# Substitutions in a minibinder against inorganic pyrophosphatase

Target, inorganic pyrophosphatase: MTADKVTTFDVLVEIPKGSRNKYEYDFKLKRMRYDRMIFSSMMYPADYGFIPETLALDGDPLDVLVLVTEPTFPGCVIEVKPIGVFHMADEKGPDEKVICVPVSDPSASKLTDLSDCNPHLIKEIEHFFQVYKDLEEKKVDVGGWGDVHEAKDIIQKCIERYEESDIPVEEVTIK

Starting binder, 72 residues: MRRRYLLSELSPSQRFYYFLRMYYRLLEKKGASEEELREAERLYEKYRNMPKYMSRFIYELEELAERVAKRQ

Modelled complex:
């Protein structure tokens, strides 16, 4: 059988679908931390979190949107598979959000790429991030969508970057 | 074992230096020239006091590493 190479990942949810509250995982406390209510009347269009043990270009774990049917909760771990990637950028650098679906949800697990999604959801995600940044008085350049192969490549790069980050703390402490 | 910290525990200046050291090792492994290593150091000096530009810094280091790897 050739299908035993389906790659899945755990996502730790920070902000559930429909939330106006912004939560962040505090690695020091090992707890969810309330940050603030978002400035927009809009709500998160999907569960939002990260893949543990990855290192994205911004120096934090890789961000993910999980297309859940019903919202989960801050701190929930969901096993997912990728279906695409959303690109954003500004003068401070690129920002990538991998789009994933839960593997154990029968209605969601059948999606294999972004073309399987409701196109209104795709537009809702774009609109959410555009408006979210407008209220912070920052211009976001929406760079478009990548397919599942690009998403998998990005995840692999973030895993490899995390593994290369095995420099001891003593070496990074400058006297 | 080897890794005893979270990157979130480092100050911005420590994070910039951490990534410089990480990419410096990577560049050396890929056979980077002395000029290419100096390019990494120039990127560090360019961004080290601009904490909101960490993503740009790492991205430009990644591009440099890709150029070095492609030359092989």
């Amino acid at each position: 059988m050739t299908a035993d190479k389906v790659t899945t990942f755990d996502v730790l949810v920070e902000i559930p679908k429909g939330s106006r509250n912004k939560y962040e995982y505090d690695f020091k406390l090992k707890r969810m931390r309330y940050d603030r209510m978002i400035f927009s009347s809009m709500m998160y269009p999907a569960d939002y979190g990260f893949i543990p043990e990855t290192l994205a270009l911004d120096g934090d774990p890789l961000d993910v949107l999980v297309l859940v049917t019903e919202p989960t909760f801050p701190g929930c771990v969901i096993e997912v598979k990728p279906i695409g990637v959303f690109h954003m950028a500004d003068e401070k650098g690129p920002d990538e959000k991998v789009i994933c679906v839960p593997v154990s949800d029968p209605s969601a697990s059948k999606l294999t790429d972004l073309s399987d999604c409701n196109p209104h959801l795709i537009k809702e995600i774009e609109h959410f991030f555009q408006v979210y940044k407008d209220l912070e008085e920052k211009k976001v350049d929406v760079g478009g969508w990548g397919d599942v192969h690009e998403a998998k490549d990005i995840i692999q790069k973030c895993i490899e970057r995390y593994e290369e980050s095995d420099i001891p703390v003593e070496e990074v402490t400058i006297k | 074992m080897r890794r005893r910290y979270l990157l979130s525990e480092l100050s911005p200046s420590q994070r910039f230096y951490y990534f410089l050291r990480m990419y410096y090792r990577l560049l050396e492994k890929k056979g980077a020239s002395e000029e290419e290593l100096r390019e990494a150091e120039r990127l560090y000096e360019k961004y080290r006091n601009m904490p909101k530009y960490m993503s740009r810094f790492i991205y430009e280091l990644e591009e440099l590493a890709e150029r070095v790897a492609k030359r092989q």

All structures and outcomes described here are computed predictions, and none has been checked by experiment.

## 1. p.Arg3Leu

Arg3, in binder helix 1, makes no stable contact with the target. With p.Arg3Leu, the predicted interface is better than that of the starting binder, and this becomes the best design so far. Leu3 rests against target Ile167 and Val169, while binder Arg4 gains contact with target Ser165. A nonpolar side chain probably suits these two aliphatic partners better than a charged one.

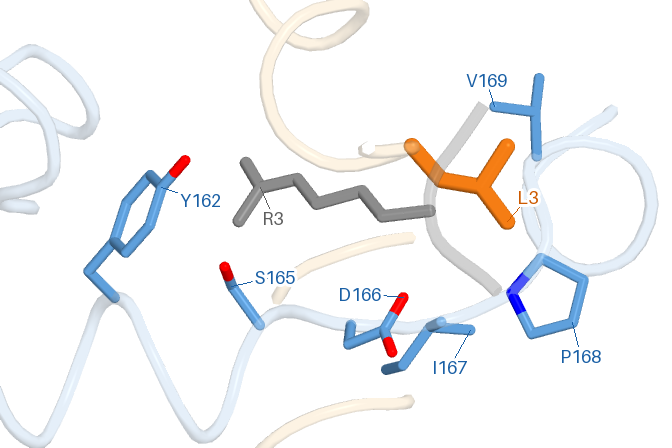
p.Arg3Leu beside target Ile167 and Val169, with the old side chain in gray, the new one in orange and target residues in blue. Only one of the repeated predictions is pictured each time, with dashes for its possible hydrogen bonds; the text follows the consensus of the predictions, so the two can differ.

## 2. p.Leu7Val

Binder Leu7, also in helix 1, touches target Leu55. Shortening it to valine is a probable impairment, so leucine stays. Val7 has no lasting partner, and binder Arg4 loses a hydrogen bond to the backbone of target Tyr162. Valine appears too short to reach Leu55.

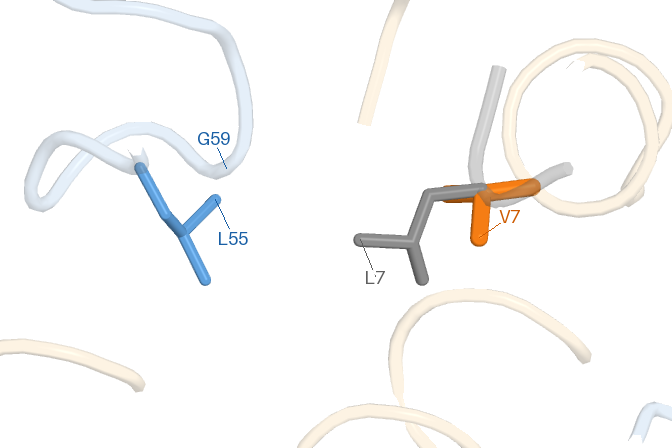
p.Leu7Val with target Leu55 and Gly59.

## 3. p.Leu10Trp

Leu10 lies in a binder loop and has no consistent target contact in the best design so far. When p.Leu10Trp is introduced, predicted binding weakens, and the substitution is dropped. Trp10 does reach target Val172, so the contacts do not explain the loss.

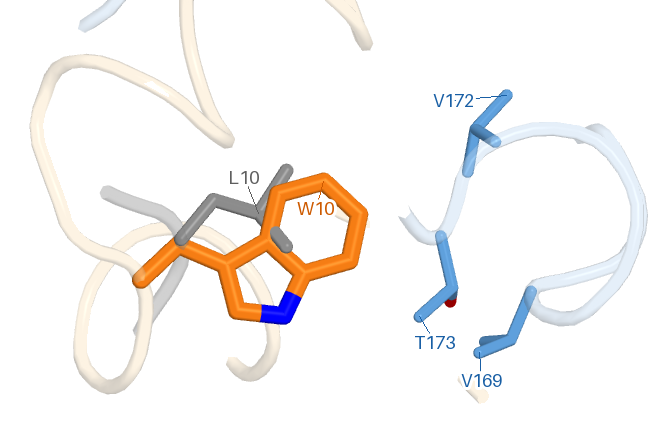
p.Leu10Trp near target Val169, Val172 and Thr173.

## 4. p.Arg21Trp

Arg21, in binder helix 2, only grazes target Glu171. p.Arg21Trp likely disfavors complex formation and is not kept. The indole lies against target Ile167, Val172, Thr173 and Ile174, and Trp21 hydrogen-bonds to the Thr173 backbone, while binder Arg25 loses contact with Ile167. Displacing Arg25, or removing a positive charge near an acidic stretch, may outweigh the added packing.

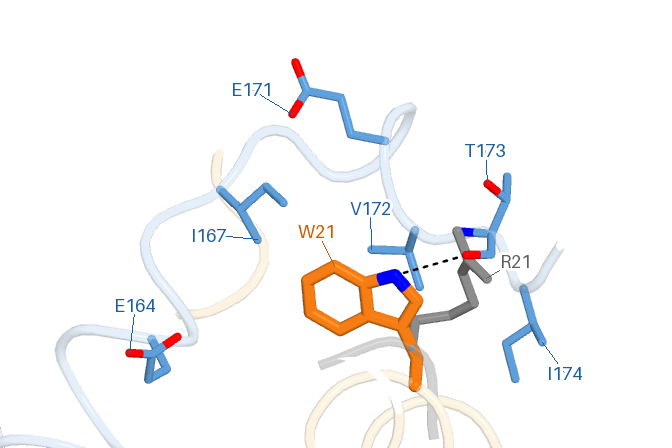
p.Arg21Trp with target Ile167 and Glu171 to Ile174.

## 5. p.Ser55Arg/p.Ile58Val

In binder helix 4, Ser55 touches target Asp58 and Gly93, and Ile58 touches target Leu57. The sequence containing both substitutions is predicted to bind more tightly and becomes the best design so far.

Val58 keeps the Leu57 contact. Arg55 extends along target Leu57, Asp58 and the loop from Lys92 to Asp95, forming a salt bridge with Asp90 and hydrogen bonds to the backbone of Gly93 and Pro94. A long, positive hydrogen-bond donor plausibly suits this acidic loop, although neither substitution is tested alone.

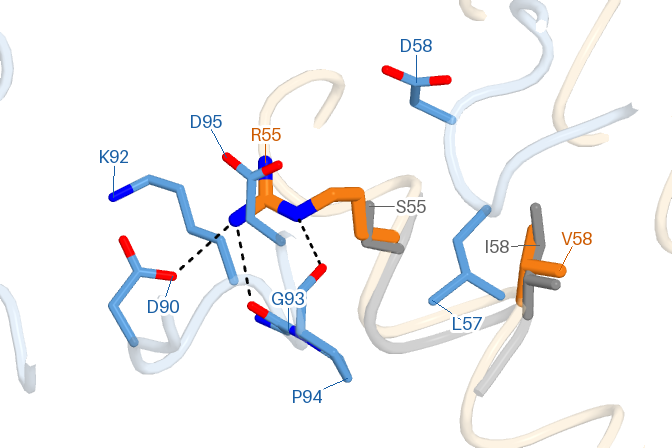
p.Ser55Arg/p.Ile58Val with target Leu57, Asp58, Asp90 and Lys92 to Asp95.

## 6. p.Ser8Pro

Ser8, in binder helix 1, lies against target Phe27. The model predicts improved binding for p.Ser8Pro, which is carried forward. Pro8 keeps the same partner, and binder Tyr18 gains a hydrogen bond to target Thr173. The proline ring may offer the aromatic ring a better nonpolar surface while stiffening the local backbone.

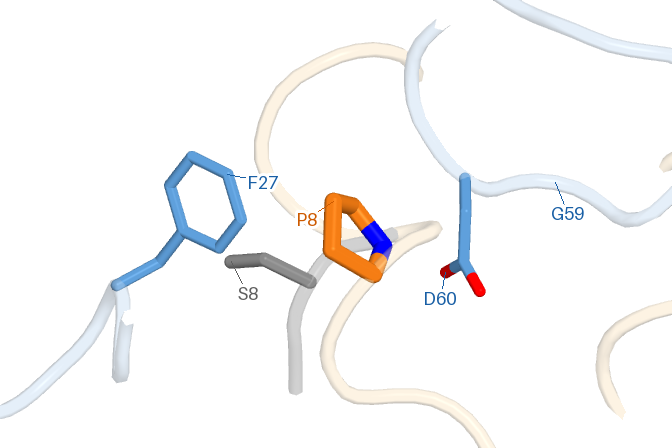
p.Ser8Pro beside target Phe27.

## 7. p.Arg56Trp

Arg56, in binder helix 4, contacts target Lys92 and Gly93, hydrogen-bonds to the Glu91 backbone and makes a backbone-to-backbone bond with Lys92. The interface with p.Arg56Trp is likely worse than that of the best design so far, and arginine stays. Trp56 adds contact with target Pro94 but lacks the Glu91 bond, and binder Tyr53 loses Lys92. The bulky ring may disturb how neighboring residues meet this loop.

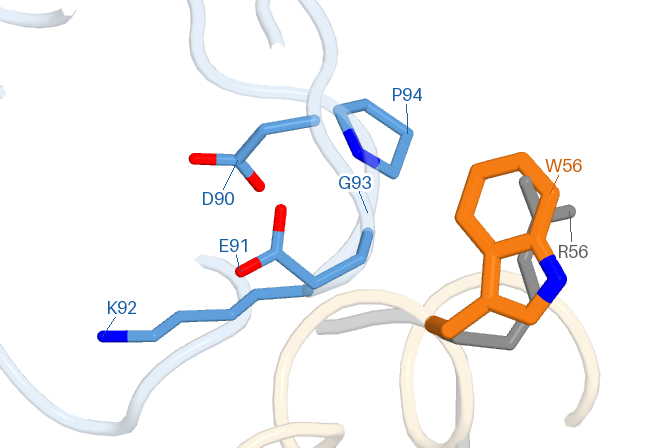
p.Arg56Trp against the target loop from Asp90 to Pro94.

## 8. p.Arg4Pro/p.Arg15Lys

Arg4, in binder helix 1, contacts target Tyr162, Ser165 and Asp166, with a backbone-to-backbone hydrogen bond to Ser165 and a salt bridge to Asp166. Arg15, in binder helix 2, touches target Gly59, hydrogen-bonds to the Asp58 backbone and pairs with Asp60.

The double substitution is a probable impairment and is set aside. Pro4 retains only Tyr162, and Lys15 holds no stable contact despite keeping the charge. Both sites lose polar interactions, so this design cannot apportion the cost.

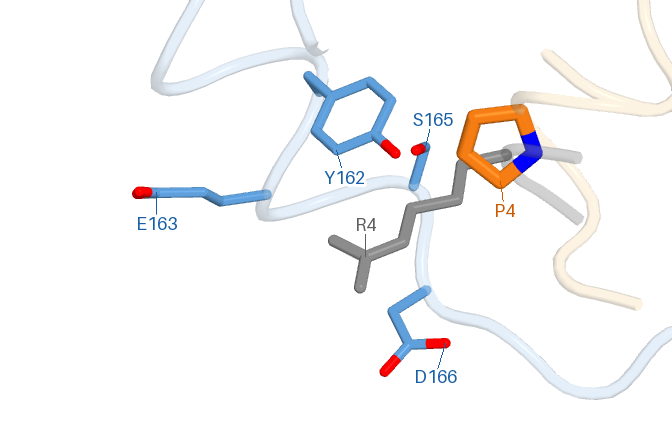
p.Arg4Pro with target Tyr162, Glu163, Ser165 and Asp166.

## 9. p.Arg4Pro

Here binder Arg4 alone is replaced, at its site against target Tyr162, Ser165 and Asp166. When p.Arg4Pro is introduced, predicted binding is greatly weakened, and the design is discarded. Pro4 again touches only Tyr162, and binder Met1, Tyr17 and Arg21 lose interactions near the target's C terminus. Proline has neither a charge nor a backbone NH to donate, so it probably removes an anchor that also positions other residues.

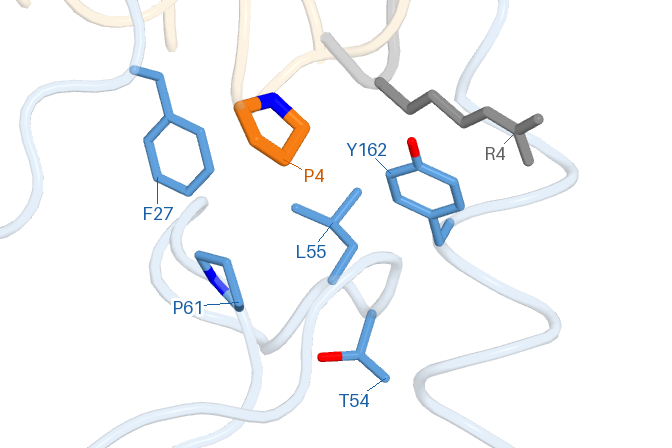
p.Arg4Pro near target Phe27, Leu55 and Tyr162, with the old binder laid onto the new pose.

## 10. p.Arg25Ser

Arg25, in binder helix 2, touches target Ile167 and forms a salt bridge with Glu171. p.Arg25Ser likely leaves complex formation about the same, and the best design so far stands. Ser25 makes neither contact. The salt bridge may add little because water competes for both charges.

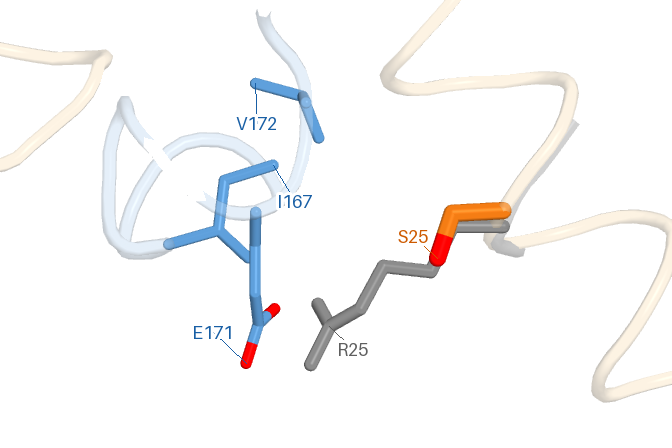
p.Arg25Ser with target Ile167, Glu171 and Val172.

## 11. p.Leu26Met

Leu26, in binder helix 2, just brushes target Glu164. The sequence containing p.Leu26Met is predicted to bind about as tightly, and leucine is retained. Met26 makes fuller contact with Glu164, but a nonpolar chain against a glutamate presumably earns little.

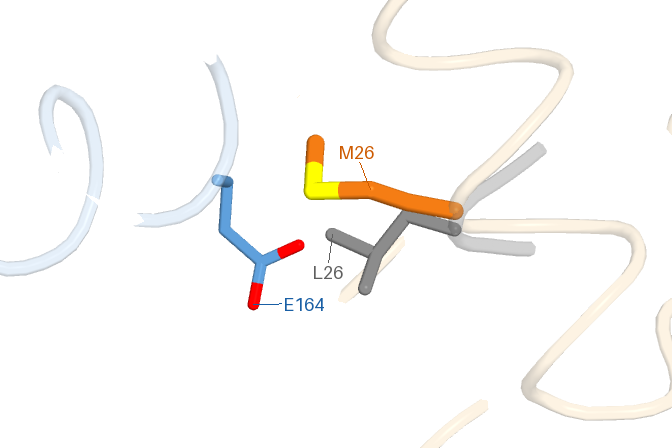
p.Leu26Met beside target Glu164.

## 12. p.Arg55Pro/p.Arg56Ala

Binder Arg55 and Arg56 together hold the target loop from Asp90 to Asp95, and Arg55 also touches target Leu57 and Asp58. The model predicts severely impaired binding for the pair of substitutions, which is not adopted. Pro55 touches only Leu57, and Ala56 has no steady partner. Losing the salt bridge and all the hydrogen bonds these positions make to the loop is the likely cause, though their separate shares are unknown.

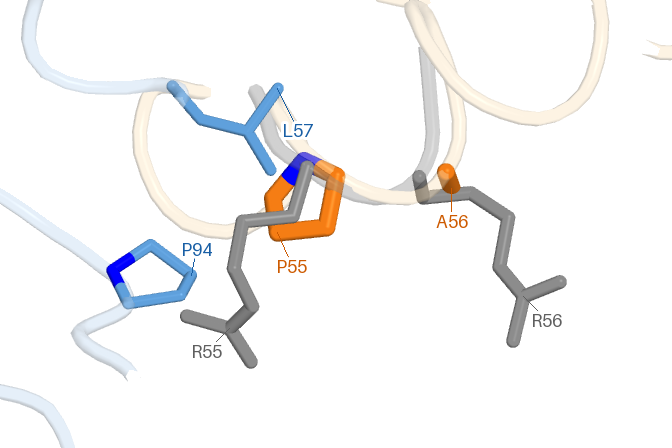
p.Arg55Pro/p.Arg56Ala near target Leu57 and Pro94, with the old binder superposed on the new pose.

## 13. p.Leu26Tyr

Binder Leu26, with its marginal contact to target Glu164, is now replaced by an aromatic residue. The predicted interface is far worse than that of the best design so far, so leucine remains. Tyr26 scarcely touches Glu164 either, but binder Tyr17, Tyr18 and Arg21 lose hydrogen bonds to target Ile174, Thr173 and Val172, respectively. Since flexible methionine is tolerated, the rigid ring may alter how helix 2 sits.

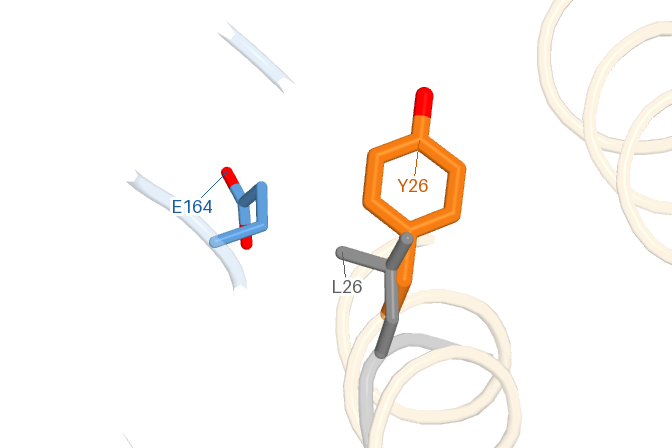
p.Leu26Tyr beside target Glu164.

## 14. p.Arg4Glu/p.Tyr18Gln

Binder Arg4 engages target Tyr162, Ser165 and Asp166, while Tyr18, in binder helix 2, lies against target Val169 and Val172 and hydrogen-bonds to Thr173. Replacing both is a probable large impairment, and neither substitution is kept.

The binder shifts on the target. Glu4 meets target Phe27 and hydrogen-bonds to Tyr162, and Gln18 touches only target Ile167. Charge reversal near Asp166 and loss of the aromatic ring could each contribute.

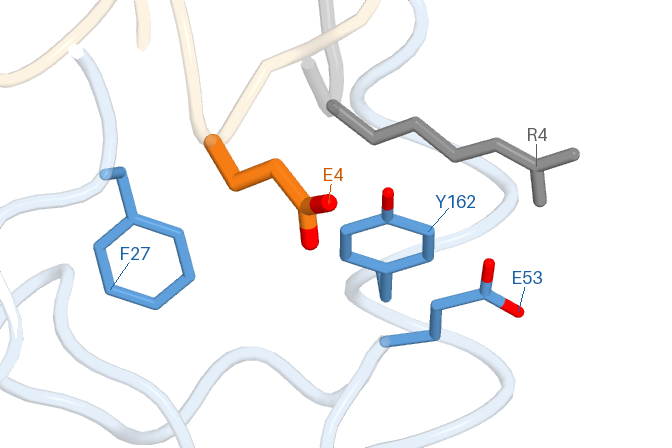
p.Arg4Glu near target Phe27, Glu53 and Tyr162, with the old binder laid onto the new pose.

## 15. p.Leu7Val/p.Arg56Trp

This design combines two earlier substitutions, at binder Leu7, which touches target Leu55, and binder Arg56, which holds target Glu91 to Gly93. When both are introduced, predicted binding weakens, and the pair is dropped. Val7 touches target Gly59 in place of Leu55. Trp56 keeps the Glu91 hydrogen bond this time, yet binder Tyr53 again loses target Lys92. The outcome is consistent with the cost of each substitution alone.

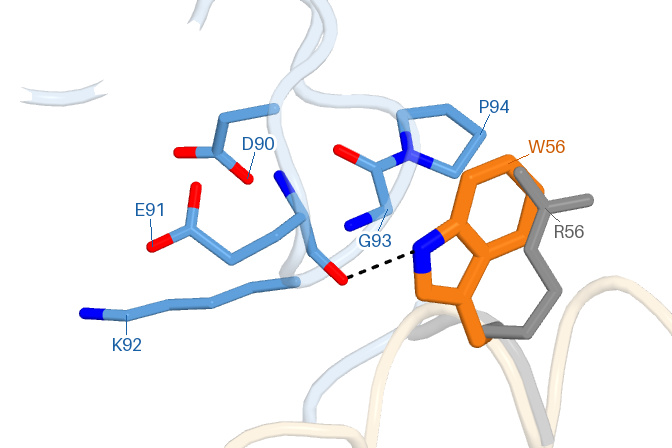
p.Arg56Trp with target Asp90 to Pro94.

## 16. p.Glu62Lys

Glu62, in binder helix 4, forms a salt bridge with target Arg161. p.Glu62Lys likely disfavors complex formation strongly, and glutamate stays. Lys62 hardly contacts Arg161, and binder Lys52 and Tyr53 lose their hold on the target loop at Glu91 and Lys92. Turning an attraction into a repulsion probably unsettles this side of the interface.

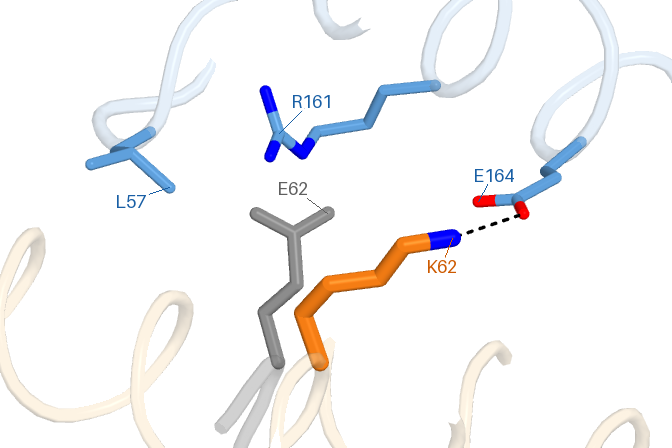
p.Glu62Lys with target Leu57, Arg161 and Glu164.

## 17. p.Arg4Ala

Binder Arg4, the partner of target Tyr162, Ser165 and Asp166, is trimmed to alanine. The resulting sequence is predicted to bind more loosely and is not retained. Ala4 touches only Tyr162, and binder Arg2 moves from target Ile167 and the Asp166 backbone toward Tyr162 and Glu163. Alanine has a backbone NH but still loses the Ser165 bond, suggesting that the arginine side chain helps hold the main chain in place.

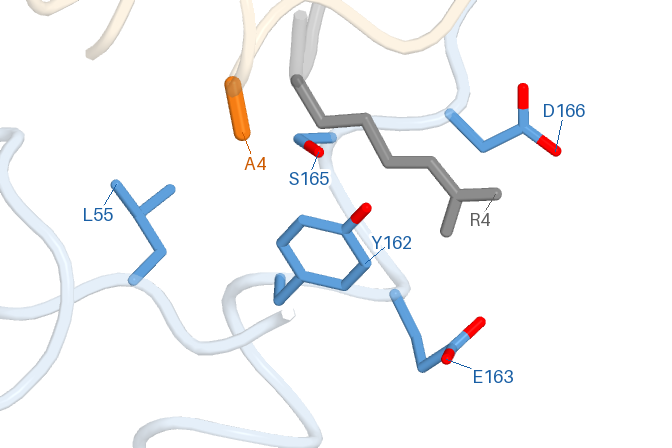
p.Arg4Ala with target Tyr162, Glu163, Ser165 and Asp166.

## The final design and what the target wants

The best design overall is design 6, carrying p.Arg3Leu/p.Ser8Pro/p.Ser55Arg/p.Ile58Val. It is predicted to bind far better than the starting binder, with a confidently modelled interface.

Final binder: MRLRYLLPELSPSQRFYYFLRMYYRLLEKKGASEEELREAERLYEKYRNMPKYMRRFVYELEELAERVAKRQ

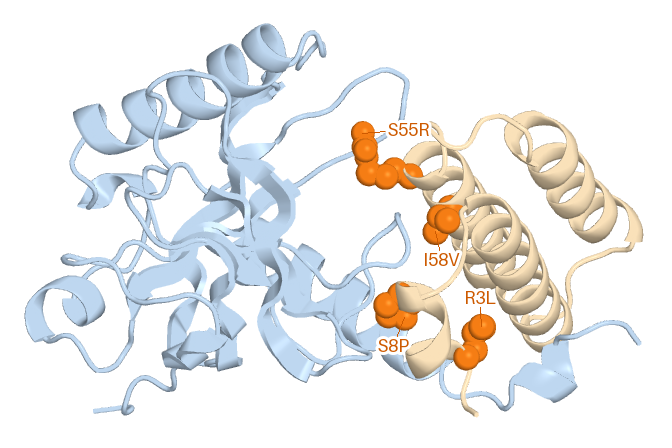
The whole final complex, with the target in pale blue, the binder in pale orange and side chains that differ from the start as orange spheres.

The predictions favor charged anchors matched to the target: binder Arg4 at target Asp166, binder Arg55 and Arg56 along the target's Asp90 loop, and binder Glu62 opposite target Arg161. Between these, they favor moderately sized nonpolar side chains, with binder Leu3 against target Ile167, Leu7 against target Leu55 and Pro8 against target Phe27. Binder Arg15 and Tyr18 also look worth preserving, although each is changed only alongside Arg4. Binder position 25 tolerates serine, and position 26 tolerates methionine.

The predictions disfavor removing the Arg4 side chain, reversing the charge at binder position 62, shortening Leu7, or placing large aromatic rings at binder positions 10, 21, 26 and 56, even where those rings add contacts.